A tryptophan in a surface loop sits at the heart of this site on the target, a glutaredoxin from Hyphomicrobiales. Basic side chains lie to one side of it, and a hydrophobic patch edged with acidic residues lies to the other. All structures and outcomes described here are computed, and none has been measured.

Target sequence: MSIRDFIDNEVKSNDVVVFMKGTPQFPQCGFSGQVVQILDHLGVSYKGVNVLSSDELRQGIKDYANWPTIPQIYVKGEFLGGCDIVREMFQAGELIPLFEEKGIALHDRAIG

Starting minibinder, 74 residues: EEEIRRYEEILDSYLRNGEYEKIQKELIKVLDTEEGLRRHLRVFKRTNRRLFRYVKRWYRNLRRRVRGRWRGRR

Backbone model:
Amino acid sequence: MSIRDFIDNEVKSNDVVVFMKGTPQFPQCGFSGQVVQILDHLGVSYKGVNVLSSDELRQGIKDYANWPTIPQIYVKGEFLGGCDIVREMFQAGELIPLFEEKGIALHDRAIG
Amino acid sequence: EEEIRRYEEILDSYLRNGEYEKIQKELIKVLDTEEGLRRHLRVFKRTNRRLFRYVKRWYRNLRRRVRGRWRGRR
């Protein structure tokens, strides 16, 4: 299975996927940490995929979306953006409506 | 920062020759984080204004394409 096939399977078989440095419990980059903090705050279920586990994956994800940075967030198989776009959408109040439109459950929101 | 200056020479050569696709491929290869992108831009701003403007516009256009898919969703 090629790395492109692996990535394609991950983003198409999970509602929300975050390709990140580290894990949601132990982010290895502040930008990766910011993204998962936003998603946790909103109560979104997501799969974190640690790109530091494989150089092939780390480069492959940038090629897959033609996007130069990590983290990368996918919603219903579509590239949502990196940290800068997700932060921007969060600050503008756009994330909750987007998740609701896509039929993604918003669990009890974390406080603080 | 010395590493970024090395890539600057390569990218500048591509820019002077109008080889825009080579610039973009190299940027996808060497960039990794928003911090890394910002560091590259800071160096280019001081040392190569044309390259700075090109890379800044390139990233803005990438963001616009992606954001455009989501902008009208309310």

The binder's second helix meets target Lys62, Trp67 and Pro68, and the following loop and third helix reach target Lys21, Phe31 and Arg58. Its fourth helix runs past target Trp67 to the patch around Phe79, Leu80 and Met89. Each variant is made from, and compared with, the best design so far, called the parent sequence.

The first mutation is Asp32 to Asn. This binder loop residue forms salt bridges with target Lys21 and Arg58, and its backbone hydrogen-bonds to that of target Ile70. The variant is expected to be a weaker binder. Asparagine keeps the backbone bond but loses the salt bridges, which suggests that the negative charge matters.

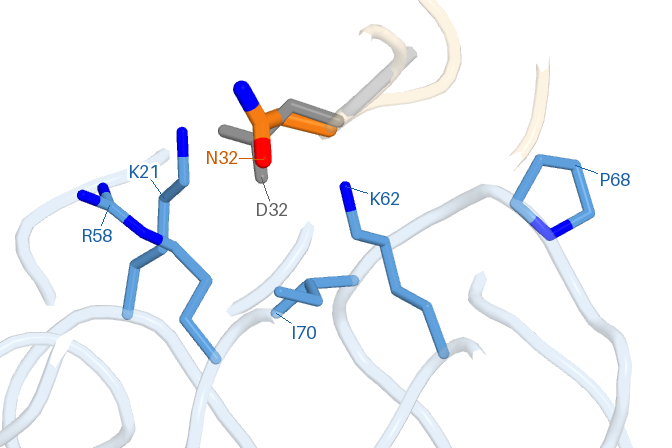
Binder Asp32 to Asn, with the old side chain gray, the new one orange, and target Lys21, Arg58, Lys62, Pro68 and Ile70 blue. Here and below, any dashes link polar atoms that lie close in one sampled model; a bond that most other predictions lack is treated as absent in the text.

Asp32 to Ala replaces the same partner of target Lys21 and Arg58 with a small nonpolar residue. A much weaker binder is expected, and it cannot be placed reliably on the target. Alanine may fare worse than asparagine because it offers these basic residues no polar group at all.

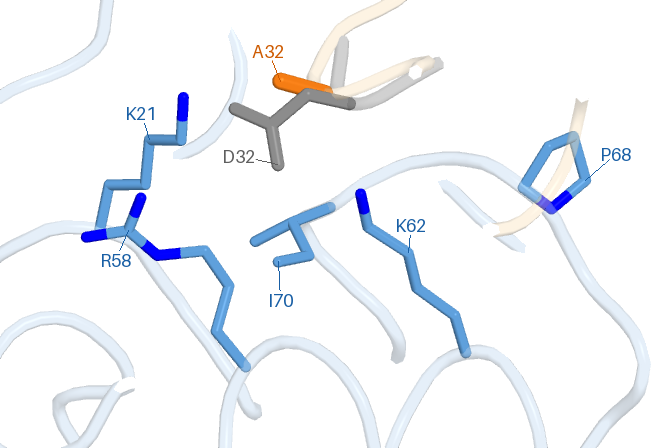
Binder Asp32 to Ala, with target Lys21, Arg58 and Ile70.

In the binder's fourth helix, Trp58 to Phe changes a ring that rests against target Pro68. This variant is expected to be a far weaker binder, with no dependable model of the complex. Proline stacks well against aromatic faces, and the smaller ring may cover it poorly or give the binder's own fold less support.

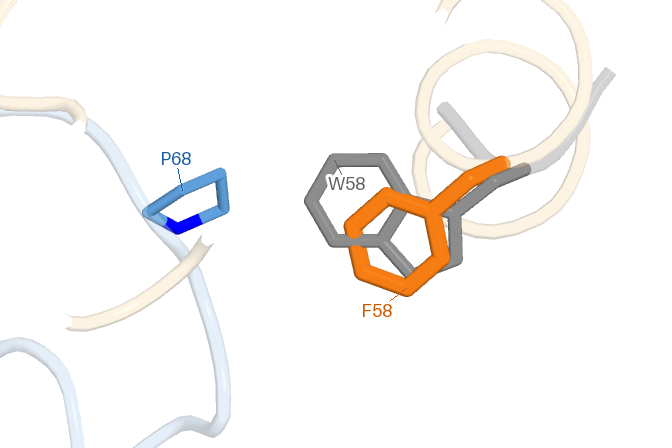
Binder Trp58 to Phe beside target Pro68.

Glu34 to Gly and Glu35 to Phe come together at the start of the binder's third helix. Both glutamates touch target Phe31, and Glu34 also pairs with target Arg87 while lying against the like-charged Asp84. The prediction is a much weaker binder whose position is uncertain. Glycine could loosen the helix and phenylalanine could crowd the interface, but their effects cannot be separated.

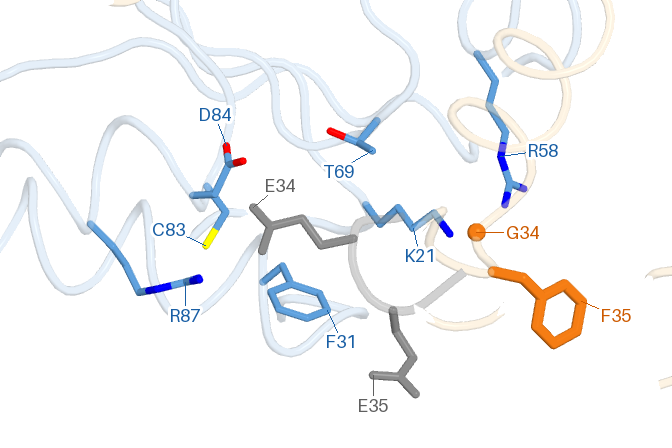
Binder Glu34 to Gly and Glu35 to Phe, overlaid on the parent complex near target Phe31, Asp84 and Arg87.

Glu34 to Phe changes only the binder residue that meets target Phe31, Asp84 and Arg87. It too is expected to be a far weaker binder, and no clear binding mode emerges. Despite the target phenylalanine nearby, a rigid ring probably suits this partly charged spot poorly.

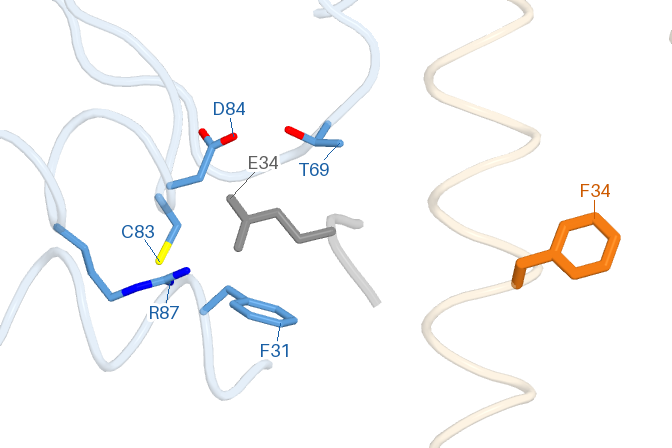
Binder Glu34 to Phe, overlaid on the parent complex near target Phe31, Asp84 and Arg87.

Another variant combines Glu34 to Phe with Arg67 to Tyr. Binder Arg67, in the fourth helix, lies along target Ile85 and Met89 and forms salt bridges with Glu88 and Glu94. Again a much weaker binder is expected, without a trustworthy placement. Since the mutation at 34 does that alone, little can be learned about Tyr67.

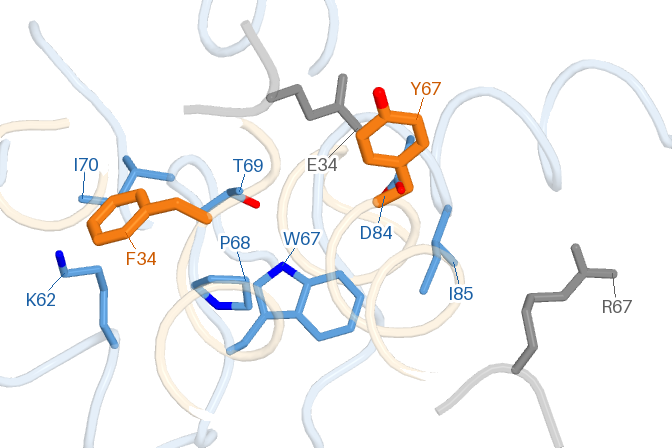
Binder Arg67 to Tyr and Glu34 to Phe, overlaid on the parent complex with target Trp67, Asp84 and Ile85.

Leu31 to Val alters a binder loop residue that touches target Pro68 and hydrogen-bonds through its backbone to target Lys62. The result is expected to be a weaker binder. Valine keeps those contacts and binder Asp32 gains a salt bridge to target Lys62, but binder Ile28 loses touch with target Trp67. The shorter, beta-branched side chain may shift the neighboring packing.

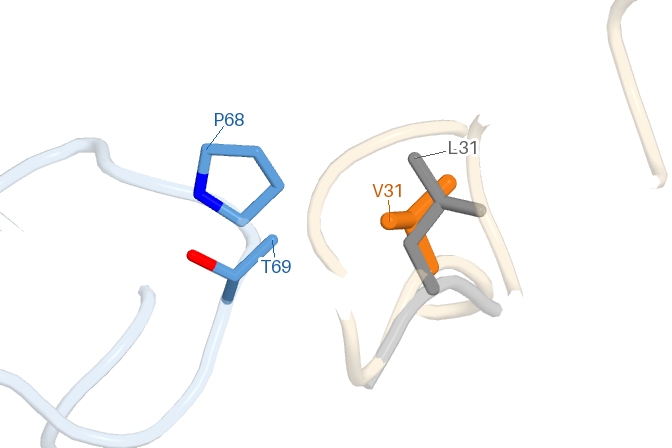
Binder Leu31 to Val, with target Pro68 and Thr69.

Glu34 to Tyr puts a phenol ring where the binder's glutamate meets target Phe31, Asp84 and Arg87. This is expected to be a much weaker binder, and its position on the target is unresolved. The hydroxyl brings no rescue, pointing to ring bulk or shape as the likely problem.

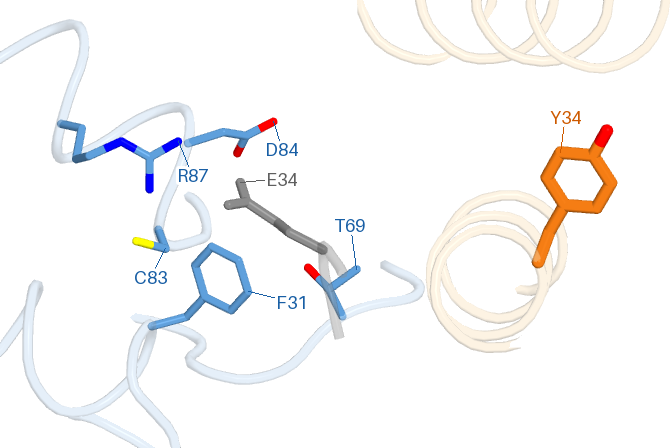
Binder Glu34 to Tyr, overlaid on the parent complex near target Phe31, Asp84 and Arg87.

Near the binder's C-terminus, Arg73 to Tyr replaces a loop residue that forms a salt bridge with target Glu101. The variant is expected to be a stronger binder and becomes the parent sequence. Tyrosine lies against target Pro97, Leu98 and Glu101. Covering this partly nonpolar helix surface is probably worth more than an exposed ion pair.

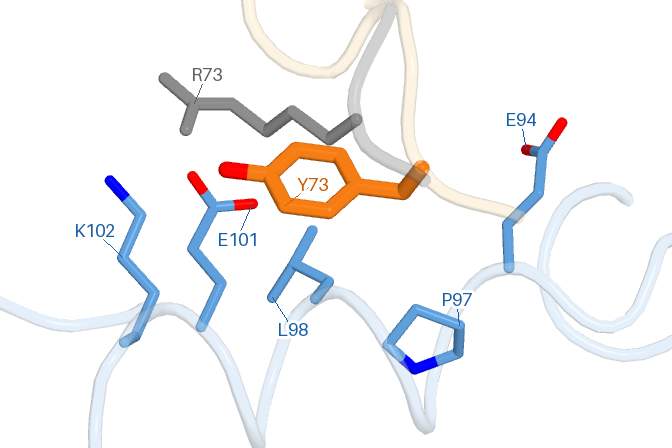
Binder Arg73 to Tyr, with target Glu94, Pro97, Leu98 and Glu101.

Next is Glu34 to Gln. In the new parent sequence, binder Glu34 touches target Phe31, pairs with Arg87, and hydrogen-bonds to the backbone of Asp84 while close to its negative charge. A stronger binder is expected, and Gln34 is carried forward. Glutamine gives up the salt bridge, keeps the packing and backbone bond, and adds a hydrogen bond to the Asp84 side chain. It likely relieves repulsion while preserving a shape that fits.

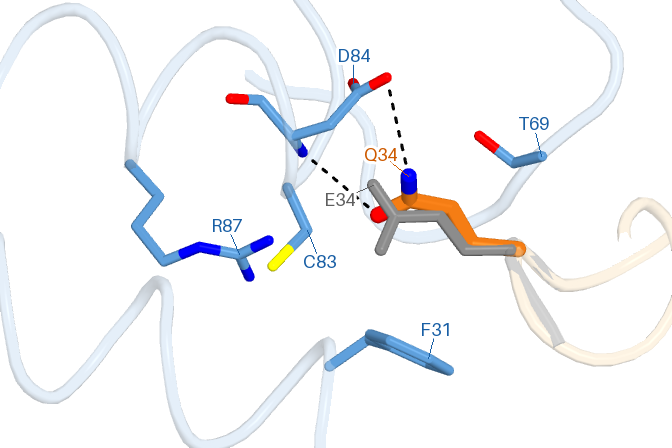
Binder Glu34 to Gln, with target Phe31, Asp84 and Arg87.

Asp32 to Leu is paired with Tyr59 to Phe. Binder Asp32 bridges target Lys21 and Arg58, while binder Tyr59, in the fourth helix, touches target Trp67 and Pro68 and hydrogen-bonds to Asp84. The expectation is a far weaker binder with no reliable placement. Earlier variants make Asp32's loss a plausible cause, leaving the value of the tyrosine hydroxyl unknown.

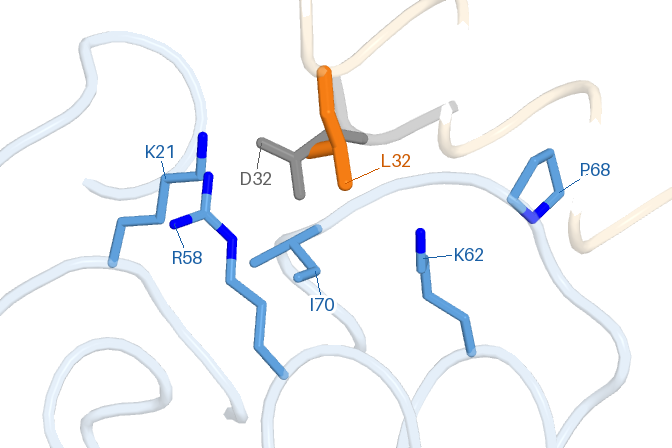
Binder Asp32 to Leu, overlaid on the parent complex near target Lys21, Arg58 and Ile70.

Ile23 to Leu accompanies the reversion Tyr73 to Arg. Binder Ile23, in the second helix, has no lasting contact with the target, whereas Tyr73 covers target Pro97, Leu98 and Glu101. This variant is expected to be a weaker binder. Neither new residue holds a contact, binder Gln34 loses its hydrogen bond to the target Asp84 side chain, and binder Arg67 leaves target Met89. Given the earlier result at 73, removing tyrosine is the likelier cause.

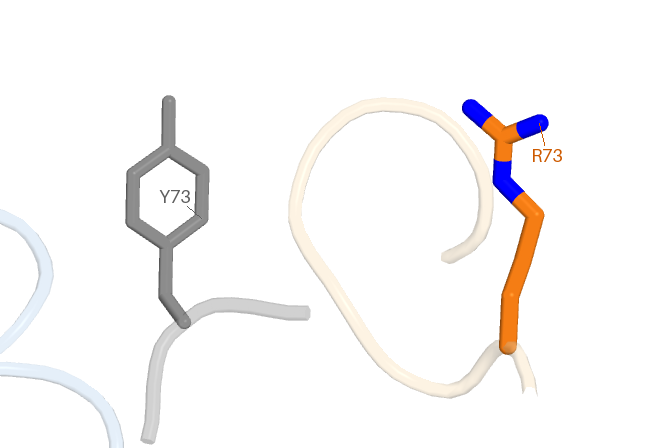
Binder Tyr73 to Arg, with the parent overlaid on the variant's position and no target residue near enough to draw.

Lys29 to Arg changes a residue in the binder's second helix whose backbone hydrogen-bonds to target Lys62. The variant is expected to bind about as well as the parent sequence, which is retained. The bond persists, as seems reasonable for a contact that does not use the side chain.

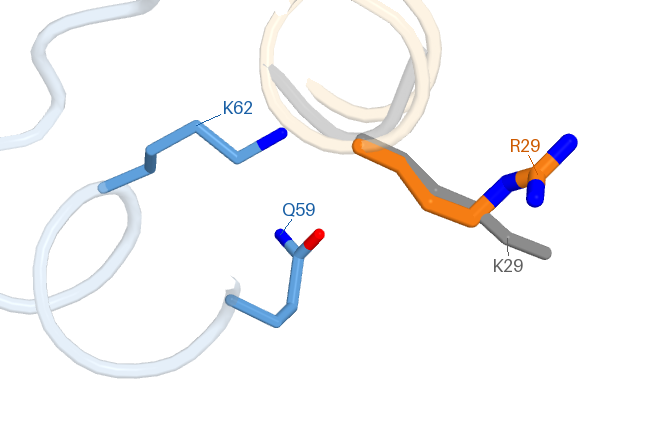
Binder Lys29 to Arg, with target Gln59 and Lys62.

Arg16 to Lys falls in the binder's first helix, where arginine makes no consistent target contact. Predicted binding is essentially unchanged, and the mutation is not kept. Lysine also stays off the target, which probably explains the indifference.

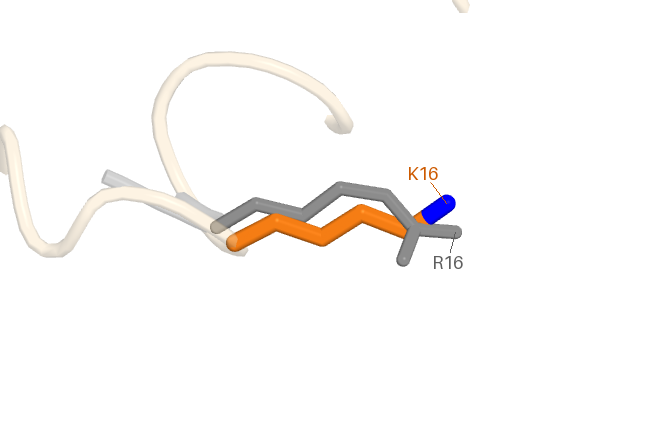
Binder Arg16 to Lys, with no target residue near enough to draw.

Val66 to Phe and Trp70 to Thr both alter the binder's fourth helix. Val66 touches target Trp67, Phe79 and Ile85. Trp70 nestles among target Glu78, Phe79, Leu80, Met89, Leu98 and Lys102, hydrogen-bonding to the backbone of Phe79 and Leu80. A much weaker binder is expected. Phe66 keeps target Trp67 and Phe79 but misses Ile85, Thr70 makes no lasting contact, and binder Tyr73 loses target Leu98. Emptying the tryptophan's pocket probably dominates, though neither mutation is tested alone.

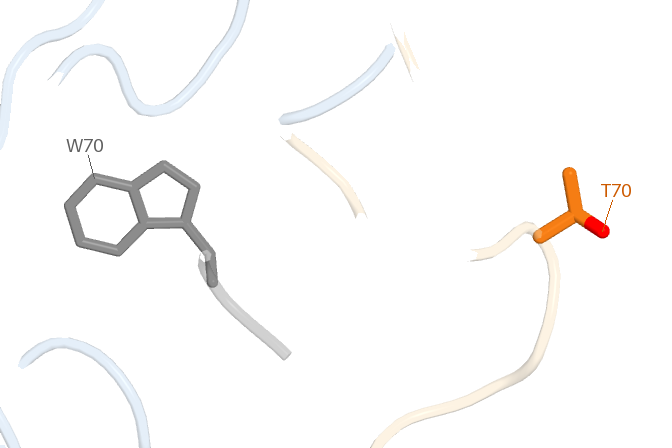
Binder Trp70 to Thr, with the parent overlaid on the variant's position and no target residue near enough to draw.

Tyr59 to Trp and Trp70 to Val change the binder's ring beside target Trp67, Pro68 and Asp84, along with the occupant of that same pocket. The variant is expected to be a far weaker binder. Trp59 keeps its packing but lacks the hydrogen bond to target Asp84, and Val70 reaches only target Leu80 and Met89. Binder Ile28 also loses its hydrogen bond to target Lys62 and its contact with Trp67 and Pro68. New salt bridges, from binder Asp32 to target Lys62 and binder Arg71 to target Glu94, apparently cannot compensate. Valine seems too small for the pocket, but either mutation may contribute.

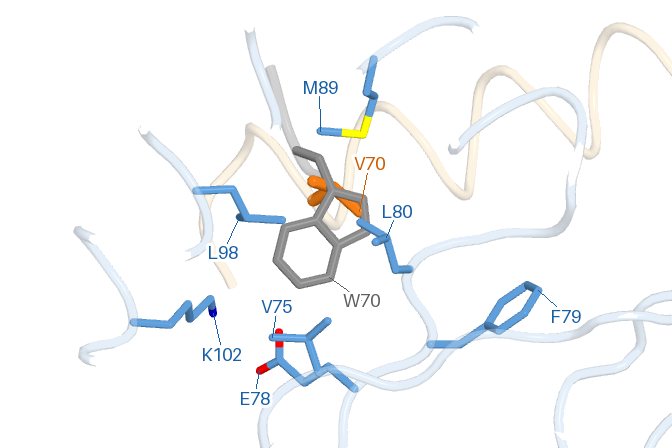
Binder Trp70 to Val, with target Phe79, Leu80, Met89 and Leu98.

Thr33 to Asp comes with His40 to Tyr. Thr33, in the binder's loop, touches target Phe31, while His40, in its third helix, has no persistent target contact. This is expected to be a stronger binder, and both mutations enter the parent sequence. Asp33 stays against Phe31 and adds a salt bridge to target Lys21, although binder Gln34 loses its hydrogen bond to the target Asp84 side chain. Tyr40 stays off the target, so the added charge is the more evident explanation, but an effect on the binder's fold remains possible.

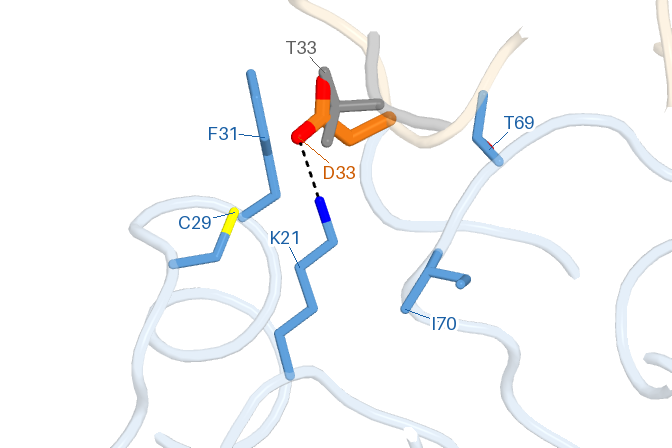
Binder Thr33 to Asp, with target Lys21, Cys29 and Phe31.

Leu31 to Tyr and Asp33 to Asn share the binder's loop, where Leu31 meets target Lys62 and Pro68, and Asp33 meets target Lys21 and Phe31. Together they are expected to give a much weaker binder. Tyr31 keeps leucine's contacts, Asn33 retains Phe31 without the salt bridge, and binder Ile28 slips off target Trp67, as it does with valine at 31. Lost charge and disturbed packing may both play a part.

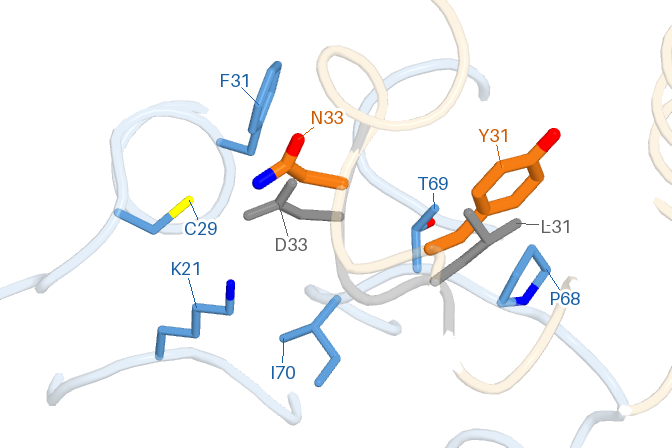
Binder Asp33 to Asn and Leu31 to Tyr, with target Lys21, Phe31 and Pro68.

The best design overall carries Thr33 to Asp, Glu34 to Gln, His40 to Tyr and Arg73 to Tyr. It is expected to be a much stronger binder than the starting design, and its interface is predicted with confidence.

Final sequence: EEEIRRYEEILDSYLRNGEYEKIQKELIKVLDDQEGLRRYLRVFKRTNRRLFRYVKRWYRNLRRRVRGRWRGYR

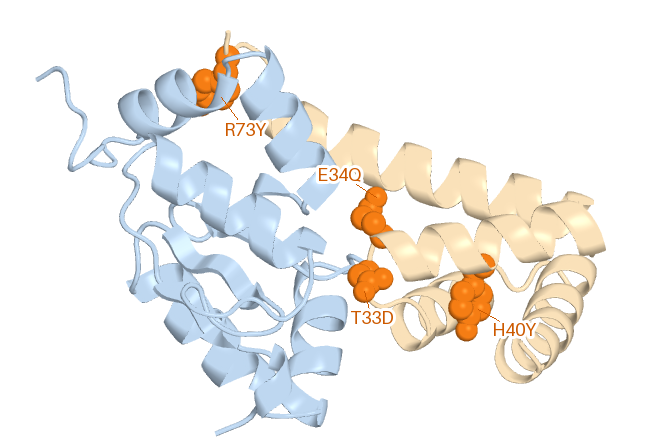
The whole final complex, with the target pale blue, the binder pale orange, and side chains that differ from the start as orange spheres.

For this target, the predictions favor an acidic binder loop facing target Lys21 and Arg58, with aspartate at 32 and probably at 33. At binder position 34, against target Phe31 and Asp84, they prefer a neutral, polar side chain of glutamate's shape. Around target Trp67 and Pro68, they favor leucine at 31 and tryptophan at 58, within a nonpolar surface that includes binder Ile28, Tyr59, Leu62 and Val66.

Farther along, the modelled interface uses binder Arg63, Arg67 and Arg69 to meet the target's acidic residues, though none is tested alone. The predictions favor keeping tryptophan at 70, in the pocket by target Phe79 and Leu80, and placing tyrosine at 73, over target Pro97 and Leu98. They argue against removing the charge at 32, putting an aromatic ring at 34, or shrinking the side chains at 31 and 58 and, on the evidence of paired mutations, at 70.